# Tuning a helical minibinder against a response regulator

The target is a response regulator from Paracoccaceae, a member of a protein family known for relaying signals in bacteria.

Target sequence: MNNILQDARVLLVEDEMLICLDIEFMLQELGCKVVGPAATVSKALALIEMEQIDLAVLDVNLGHEKSYPIVDRLTLLDIPLLLSTGYAEIDAPYDDCPRLQKPFSRTQLRDRLIRLRAVALDENGAKHDHQVSP

Starting binder, a 90-residue minibinder: NSEEEESEEFLEEIEEEFREEIDKWRKKQKKKEDESKETRKKSLKRFFHRLYRKGIELIQDYGSEETEEIIEKATKFLAKEYKKAWEALQ

Here is the predicted structure of the unmutated complex.
Amino acid sequence: MNNILQDARVLLVEDEMLICLDIEFMLQELGCKVVGPAATVSKALALIEMEQIDLAVLDVNLGHEKSYPIVDRLTLLDIPLLLSTGYAEIDAPYDDCPRLQKPFSRTQLRDRLIRLRAVALDENGAKHDHQVSP
Amino acid sequence: NSEEEESEEFLEEIEEEFREEIDKWRKKQKKKEDESKETRKKSLKRFFHRLYRKGIELIQDYGSEETEEIIEKATKFLAKEYKKAWEALQ
């Protein structure tokens, strides 16, 4: 079975070292290439300007700032993103973004990223005919 | 109330488990002080990642209605210990 996430370039934005470490290991185990990680809005925005990014995983809270400017930029570029959240509520209009509550398993992360990437690839006209008979 | 009291007691047990594992690991690292800084940093990352995953499993297996709060507090505790150990290697 083809791994749609293999070599996908995933921007990781997370300011807590332990949580960042965990997500980075999970992404690597899924076959992704981690872009960053970045702990601040400014570093993340710089990476978005300089790197090819297929997907993003963003913490909502980055110390005293919110990751919302990063969401805005990724949305403008049509780069799919997944919010990595704790208990805090997400402010409108960002409350419609896909999200996964921390801690999550590798399986939960994989399933959400697969869905995001499949939708993005279908929108670009990249379709898989993985069905030879119905 | 008794649900909060049970959750606090379980969190204390998790934190004690973390301290015990960290103490064991620290003693092993003292026997390896002649290793390169890079090797010790990789060992630190692997150890704390394994401990984090173990902690998450224990808390989820406990199955409290307050599982999410216990995870958050245990994660903050372990993150402080990880940061301290990381800074000590600099």
């Amino acid at each position: 079975m083809n791994n749609i996430l293999q070599d996908a370039r995933v921007l990781l934005v997370e300011d807590e070292m332990l949580i960042c470490l965990d997500i980075e290991f999970m992404l690597q185990e899924l076959g992704c290439k981690v872009v960053g990680p970045a702990a601040t809005v400014s570093k993340a925005l710089a990476l978005i300007e300089m790197e090819q990014i297929d997907l993003a995983v963003l913490d909502v809270n980055l110390g005293h700032e919110k990751s919302y400017p990063i969401v805005d930029r990724l949305t403008l570029l049509d780069i799919p993103l997944l919010l990595s959240t704790g208990y805090a509520e997400i402010d409108a209009p960002y409350d419609d973004c896909p999200r996964l509550q921390k801690p999550f398993s590798r399986t939960q992360l994989r399933d959400r990223l697969i869905r995001l990437r499949a939708v993005a690839l279908d929108e670009n006209g990249a379709k898989h005919d993985h069905q030879v008979s119905p | 109330n008794s649900e909060e009291e049970e959750s606090e007691e379980f969190l204390e047990e998790i934190e004690e488990e973390f301290r015990e594992e960290i103490d064991k690991w620290r003693k092993k690292q003292k026997k390896k002080e002649d290793e390169s800084k890079e090797t010790r940093k990789k060992s630190l990352k692997r150890f704390f990642h394994r401990l984090y995953r173990k902690g998450i499993e224990l808390i989820q297996d406990y199955g409290s209605e307050e599982t999410e709060e216990i995870i958050e507090k245990a994660t903050k505790f372990l993150a402080k210990e990880y940061k301290k150990a990381w800074e000590a290697l600099q």

The site combines helical target residues (M17, L18, I19, L21, D22, E24, F25, M26 and E29) with loop residues (E16, Y87 and K102 through S105). It mixes hydrophobic and acidic side chains, and the binder meets it with helices 2 and 3.

All structures and binding effects here are computed, not measured in a laboratory. Each trial is compared with the baseline, the best design up to that point.

## Trial 1: Y52G/L78E

Y52G/L78E is predicted to weaken binding sharply. In the baseline, Y52 on binder helix 2 rests against target L18 and D22, while L78 on helix 3 also meets L18. The variant has no reliable docked position. Glycine removes the ring and glutamate puts a charge beside a hydrophobic residue, so either could be responsible.

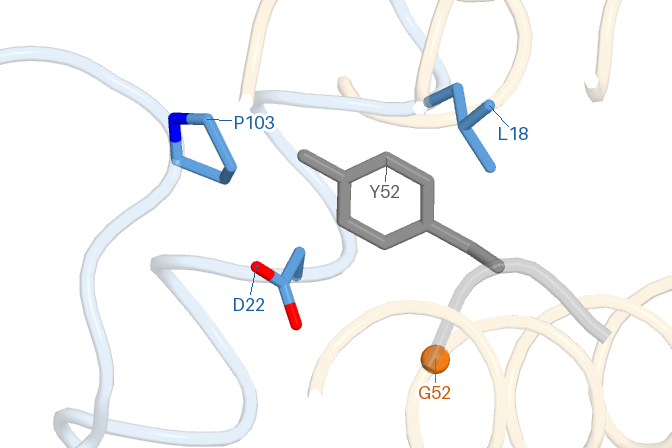
Y52G, overlaid on the earlier design's pose, near target L18, D22 and P103, with the old side chain gray, the new one orange and target residues blue. Only one of the repeated predictions is pictured each time, with dashes for its possible hydrogen bonds; the discussion ignores those that don't recur across predictions.

## Trial 2: K45F/E68V/E69V/Y82P

K45F/E68V/E69V/Y82P brings a large predicted loss. Originally, binder K45 touches target L21, E68 hydrogen-bonds to target Y87, and E69 grazes that same tyrosine. Binder Y82 covers target M17, L18 and L21. The new complex is too uncertain to read, but proline is a natural suspect, since it removes that broad cover and tends to disrupt helices.

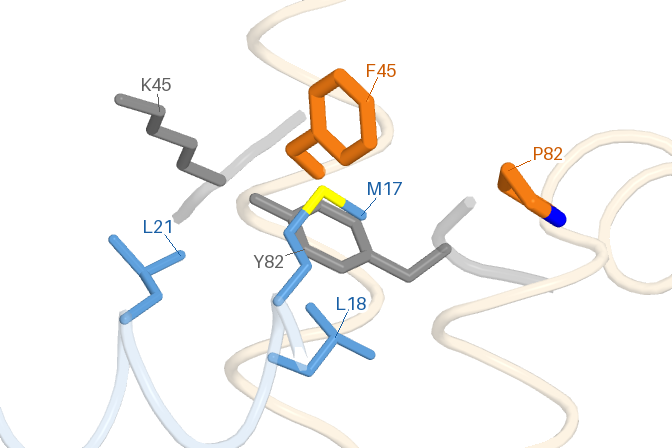
Y82P and K45F with target M17, L18 and L21.

## Trial 3: Y52R/L78W

Y52R/L78W makes a far poorer predicted binder. Both original side chains touch target L18, and no dependable pose emerges once they are replaced. Arginine might seem a good match for nearby target D22, but it gives up the aromatic ring, and tryptophan may be too bulky for the leucine's space.

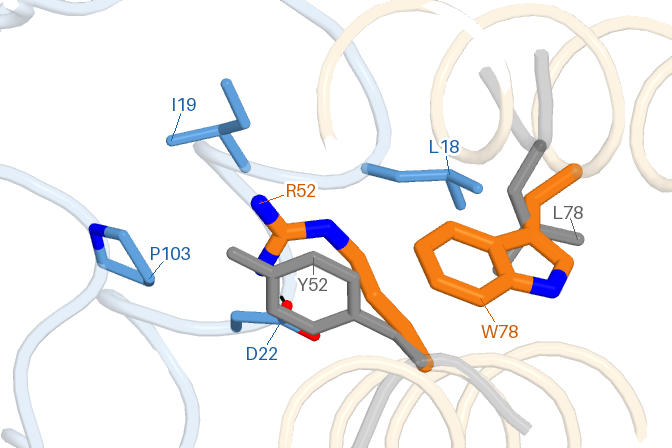
Y52R and L78W with target L18, I19, D22 and P103.

## Trial 4: L78N/A79L

L78N/A79L is predicted to diminish binding greatly. These neighbors on binder helix 3 both sit against target L18 in the baseline, and the variant cannot be placed with confidence. Moving the leucine along by one position may fail twice over, leaving a polar group at 78 and crowding 79.

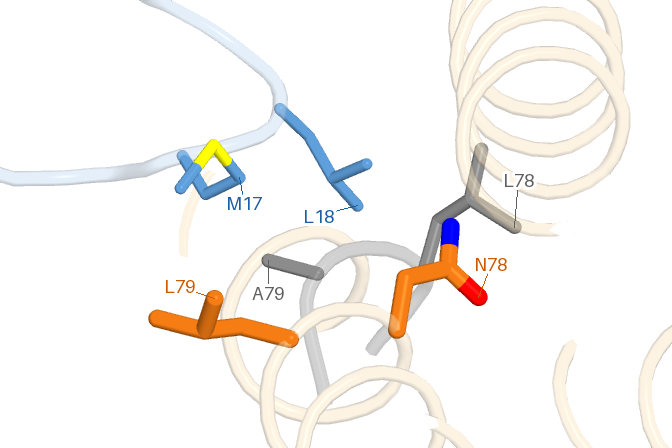
A79L and L78N beside target M17 and L18.

## Trial 5: R53Y/I56A/E68A/L78Q

With R53Y/I56A/E68A/L78Q, predicted binding falls steeply. The mutations remove the groups behind binder R53's salt bridge to target D22 and E68's hydrogen bond to target Y87. They also shrink I56, which leans on target P103, and make the contact with target L18 polar. No trustworthy pose remains, and the blame cannot be divided.

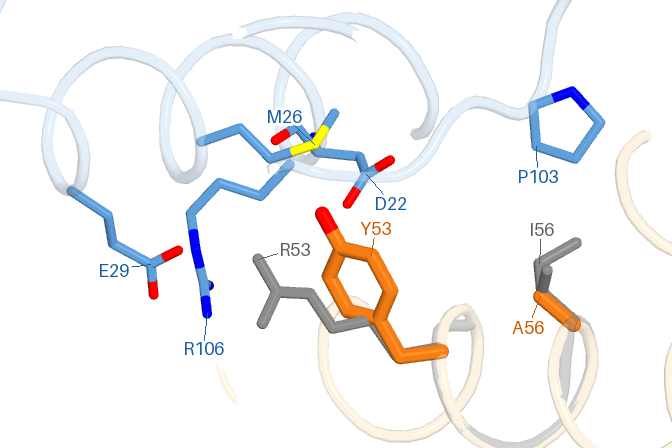
R53Y and I56A, overlaid on the earlier design's pose, with target D22, M26, E29, P103 and R106.

## Trial 6: R53L/A79N

R53L/A79N is another large predicted loss. Binder L53 only brushes target D22, where arginine forms a salt bridge. N79 keeps the contact with target L18 and adds a hydrogen bond to its backbone. That bond evidently does not rescue the pair, perhaps because the lost charge pairing matters more or because asparagine fits poorly.

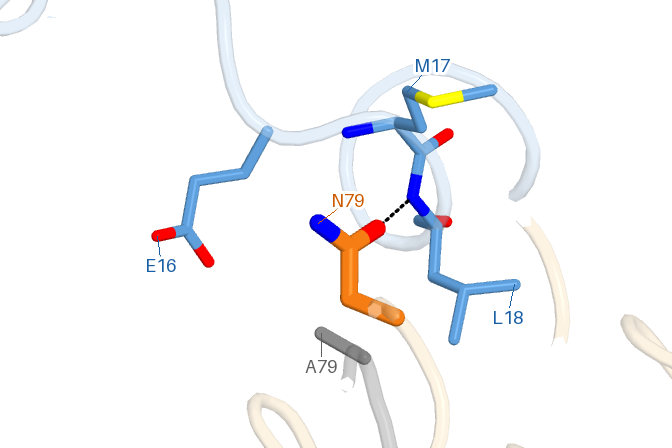
A79N beside target E16, M17 and L18.

## Trial 7: F48G/Y82D

F48G/Y82D is predicted to weaken binding severely. Binder F48 has only a glancing contact with target L18, whereas Y82 spans target M17, L18 and L21. The variant finds no convincing pose. Aspartate is a poor match for that greasy patch, and glycine may also destabilize helix 2.

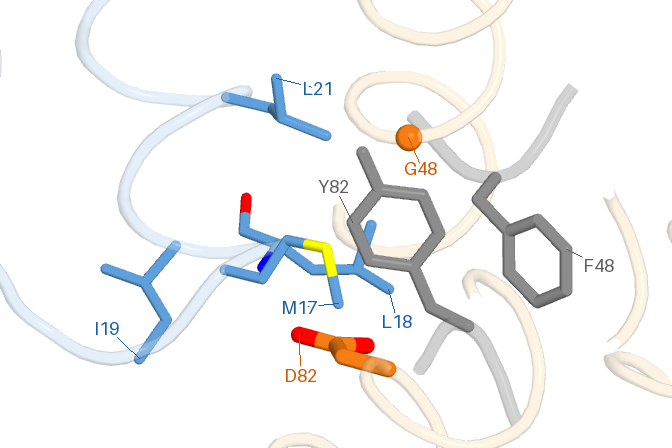
Y82D and F48G with target M17, L18, I19 and L21.

## Trial 8: R53Q/A79W

R53Q/A79W yields a much poorer predicted binder. Its placement is unresolved, so only the old contacts offer clues. Glutamine lacks the charge that binder R53 offers target D22, and tryptophan probably overfills the spot where A79 meets target L18.

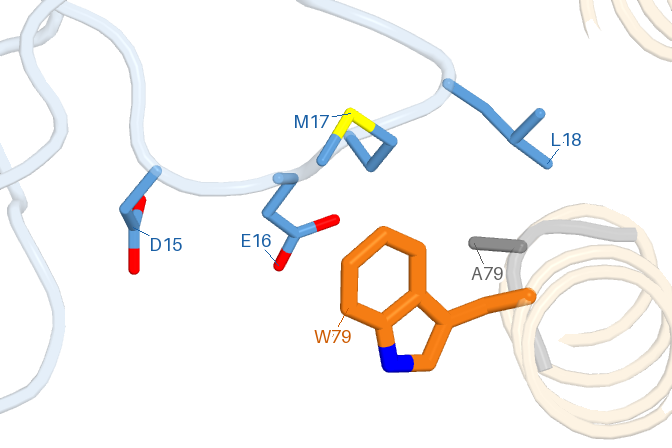
A79W near target D15, E16, M17 and L18.

## Trial 9: E8Q/E68Q

E8Q/E68Q is predicted to boost binding, and it becomes the baseline. Binder Q68, on helix 3, stays against target Y87 but trades the hydrogen bond with that residue for one to the backbone of target K102. Unlike glutamate, glutamine can donate a hydrogen bond, and removing negative charge may suit this acidic target. Position 8, on helix 1, makes no lasting target contact either way, though its contribution cannot be excluded.

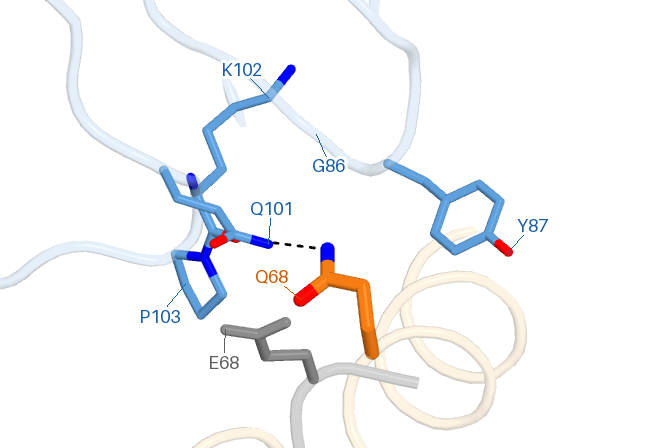
E68Q with target G86, Y87, Q101, K102 and P103.

## Trial 10: Q29L/H49R

Q29L/H49R gives a predicted gain, and both mutations carry forward. Binder H49 touches target L21 and F25 and hydrogen-bonds to D22. Arginine keeps those hydrophobic contacts while forming salt bridges with target D22 and E29. Its reach and charge are the likely explanation, since binder position 29, on helix 1, stays off the interface.

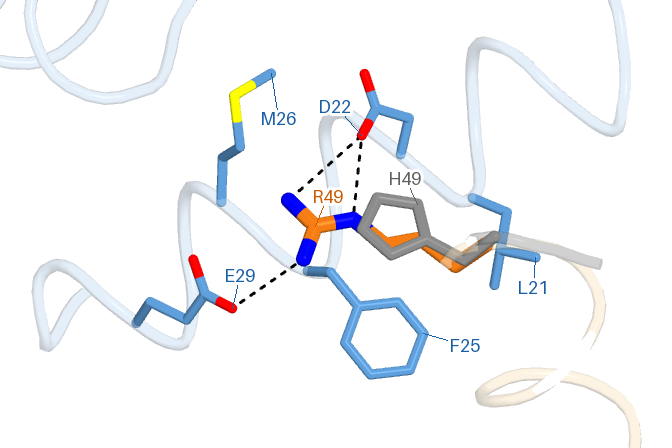
H49R with target L21, D22, F25, M26 and E29.

## Trial 11: T75E/A79L

T75E/A79L is predicted to diminish binding sharply. Binder T75, on helix 3, sits against target I19, but glutamate merely skims L18. L79 makes only faint contacts with target E16, M17 and L18 despite its added bulk. Elsewhere, binder K45 loses target F25, R49 loses L21, and Q68 loses its backbone bond to K102. This suggests that the larger side chains shift the whole interface.

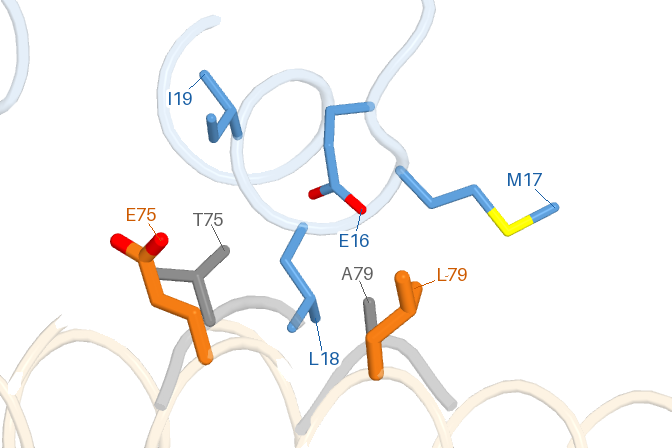
A79L and T75E with target E16, M17, L18 and I19.

## Trial 12: Y52N/R53Q

Y52N/R53Q causes a large predicted loss. In this baseline, binder Y52 lies against target L18 and D22, while R53 pairs with D22 and hydrogen-bonds to the backbone of target F104. The amides preserve neither the ring nor the charge, which may be why no credible pose appears.

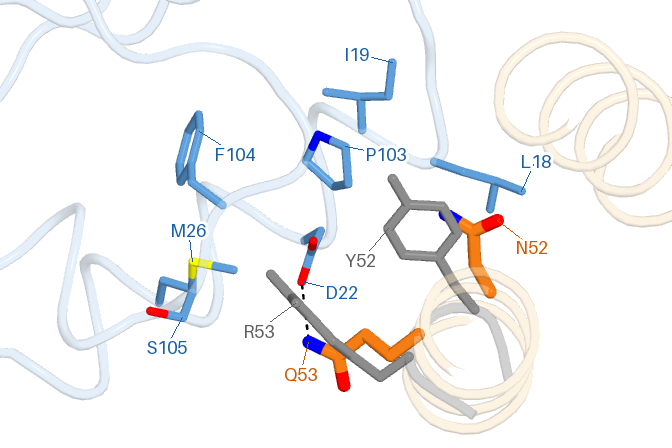
R53Q and Y52N with target L18, I19, D22, M26, P103, F104 and S105.

## Trial 13: S43A/K45R/Q68F/W86L

S43A/K45R/Q68F/W86L is predicted to strengthen binding, and it becomes the baseline. Binder R45 retains lysine's contacts with target L21 and F25 and adds a salt bridge to E24. F68 rests on target Y87 but gives up the backbone bond to K102.

Binder position 43 stays clear of the target, and L86 grazes target M17, which W86 no longer holds in the preceding baseline. Binder T75 also moves from target I19 to E16. The new salt bridge is a plausible source of the gain, but it is not tested alone.

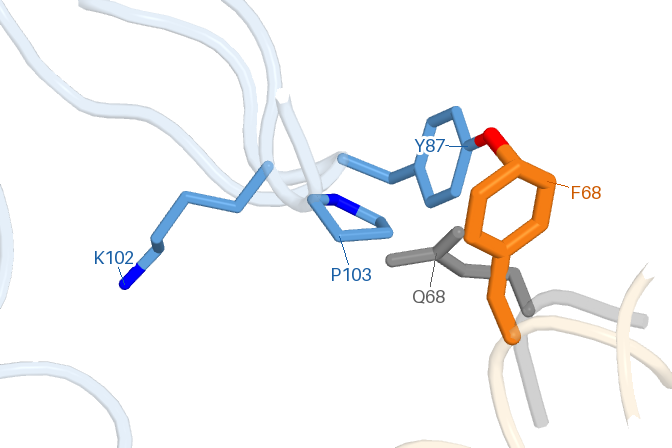
Q68F with target Y87, K102 and P103.

## Trial 14: E5K/D61E

E5K/D61E leaves predicted binding about the same, so the baseline stands. Neither binder position, on helices 1 and 2 respectively, has a persistent target contact before or after. Binder T75 loses its contact with target E16, apparently at little cost.

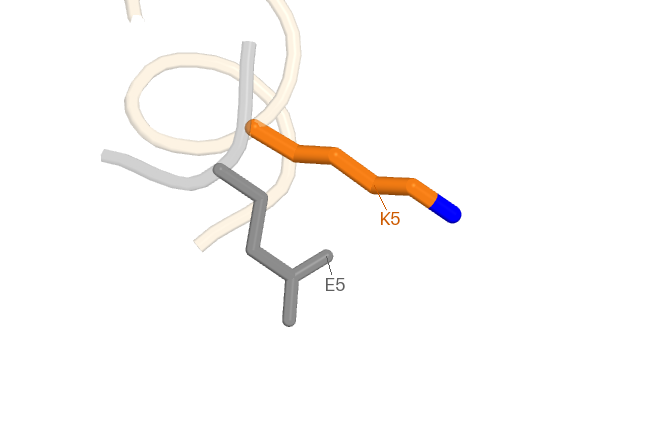
E5K, with no target residue close enough to be drawn.

## Trial 15: F48V/R49V/Q60F/I71A

F48V/R49V/Q60F/I71A is a far poorer predicted binder. Some contacts grow closer: binder V48 settles against target L18, and F60 against target P103. However, A71 loses the isoleucine's hold on P103. V49 still touches target L21, D22 and F25 but cannot form the salt bridges to D22 and E29, and binder R45's bridge to E24 disappears too. The added packing seems unable to repay these losses.

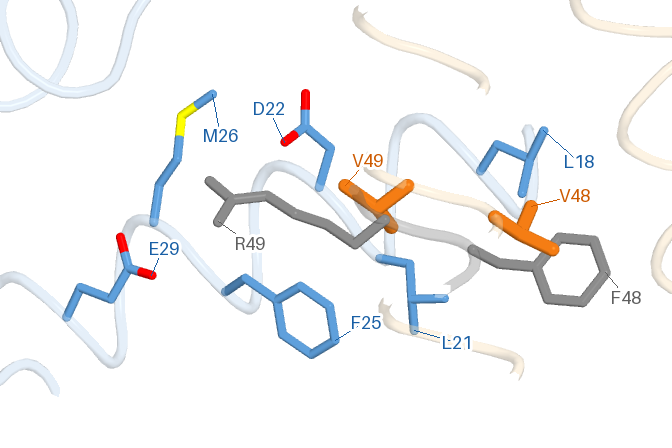
R49V and F48V with target L18, L21, D22, F25, M26 and E29.

## Trial 16: S2G/F68Q

S2G/F68Q makes essentially no difference to predicted binding, and the baseline is kept. Binder position 2 has no stable target contact with either residue. Q68 lies against target Y87 as phenylalanine does, without regaining the K102 bond. This suggests that the aromatic ring is not essential to the gain in trial 13.

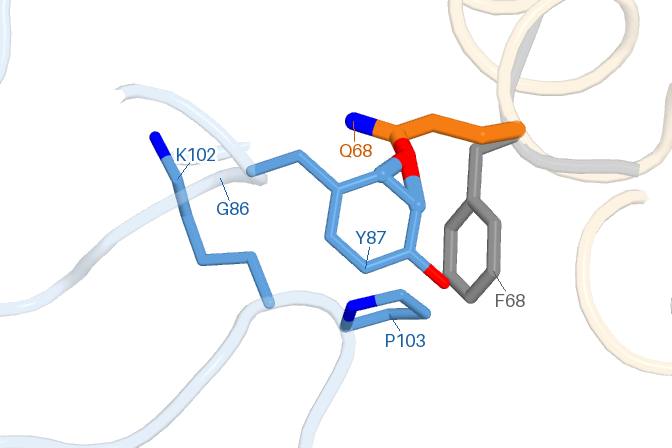
F68Q with target G86, Y87, K102 and P103.

## The final design

The best design comes from trial 13 and carries E8Q/Q29L/S43A/K45R/H49R/E68F/W86L relative to the start. It is a far better predicted binder, with a confidently modelled interface.

Final sequence: NSEEEESQEFLEEIEEEFREEIDKWRKKLKKKEDESKETRKKALRRFFRRLYRKGIELIQDYGSEETFEIIEKATKFLAKEYKKALEALQ

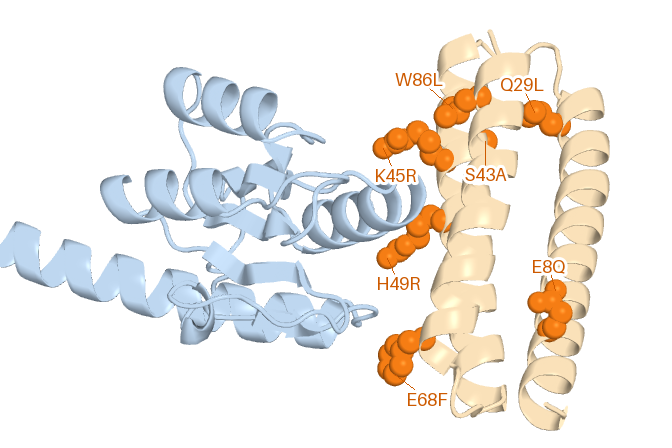
The whole final complex, with the target pale blue, the binder pale orange and side chains that differ from the start as orange spheres.

## What this target wants

The predictions favor a close hydrophobic fit around target L18. Binder Y52 and L78 contact it, Y82 extends the cover to M17 and L21, and the small T75 and A79 fit alongside. Every variant that changes these positions fares much worse in the predictions, although each carries more than one mutation.

Along binder helix 2, the predictions favor arginine. R45 pairs with target E24, R49 with D22 and E29, and R53 with D22, while also reaching the F104 backbone. R45 and R49 lie against target L21 and F25 as well, with R46 adding to the cover on F25.

At the target's loops, the favored design keeps hydrophobic I56 and I71 against P103. Binder position 68 faces target Y87 and appears to accept either glutamine or phenylalanine.

The changes to avoid, on these predictions, are added bulk at binder position 79, polar or oversized replacements at 78, loss of the rings at 52 and 82, and neutral substitutes for the arginines that meet the target's acidic residues.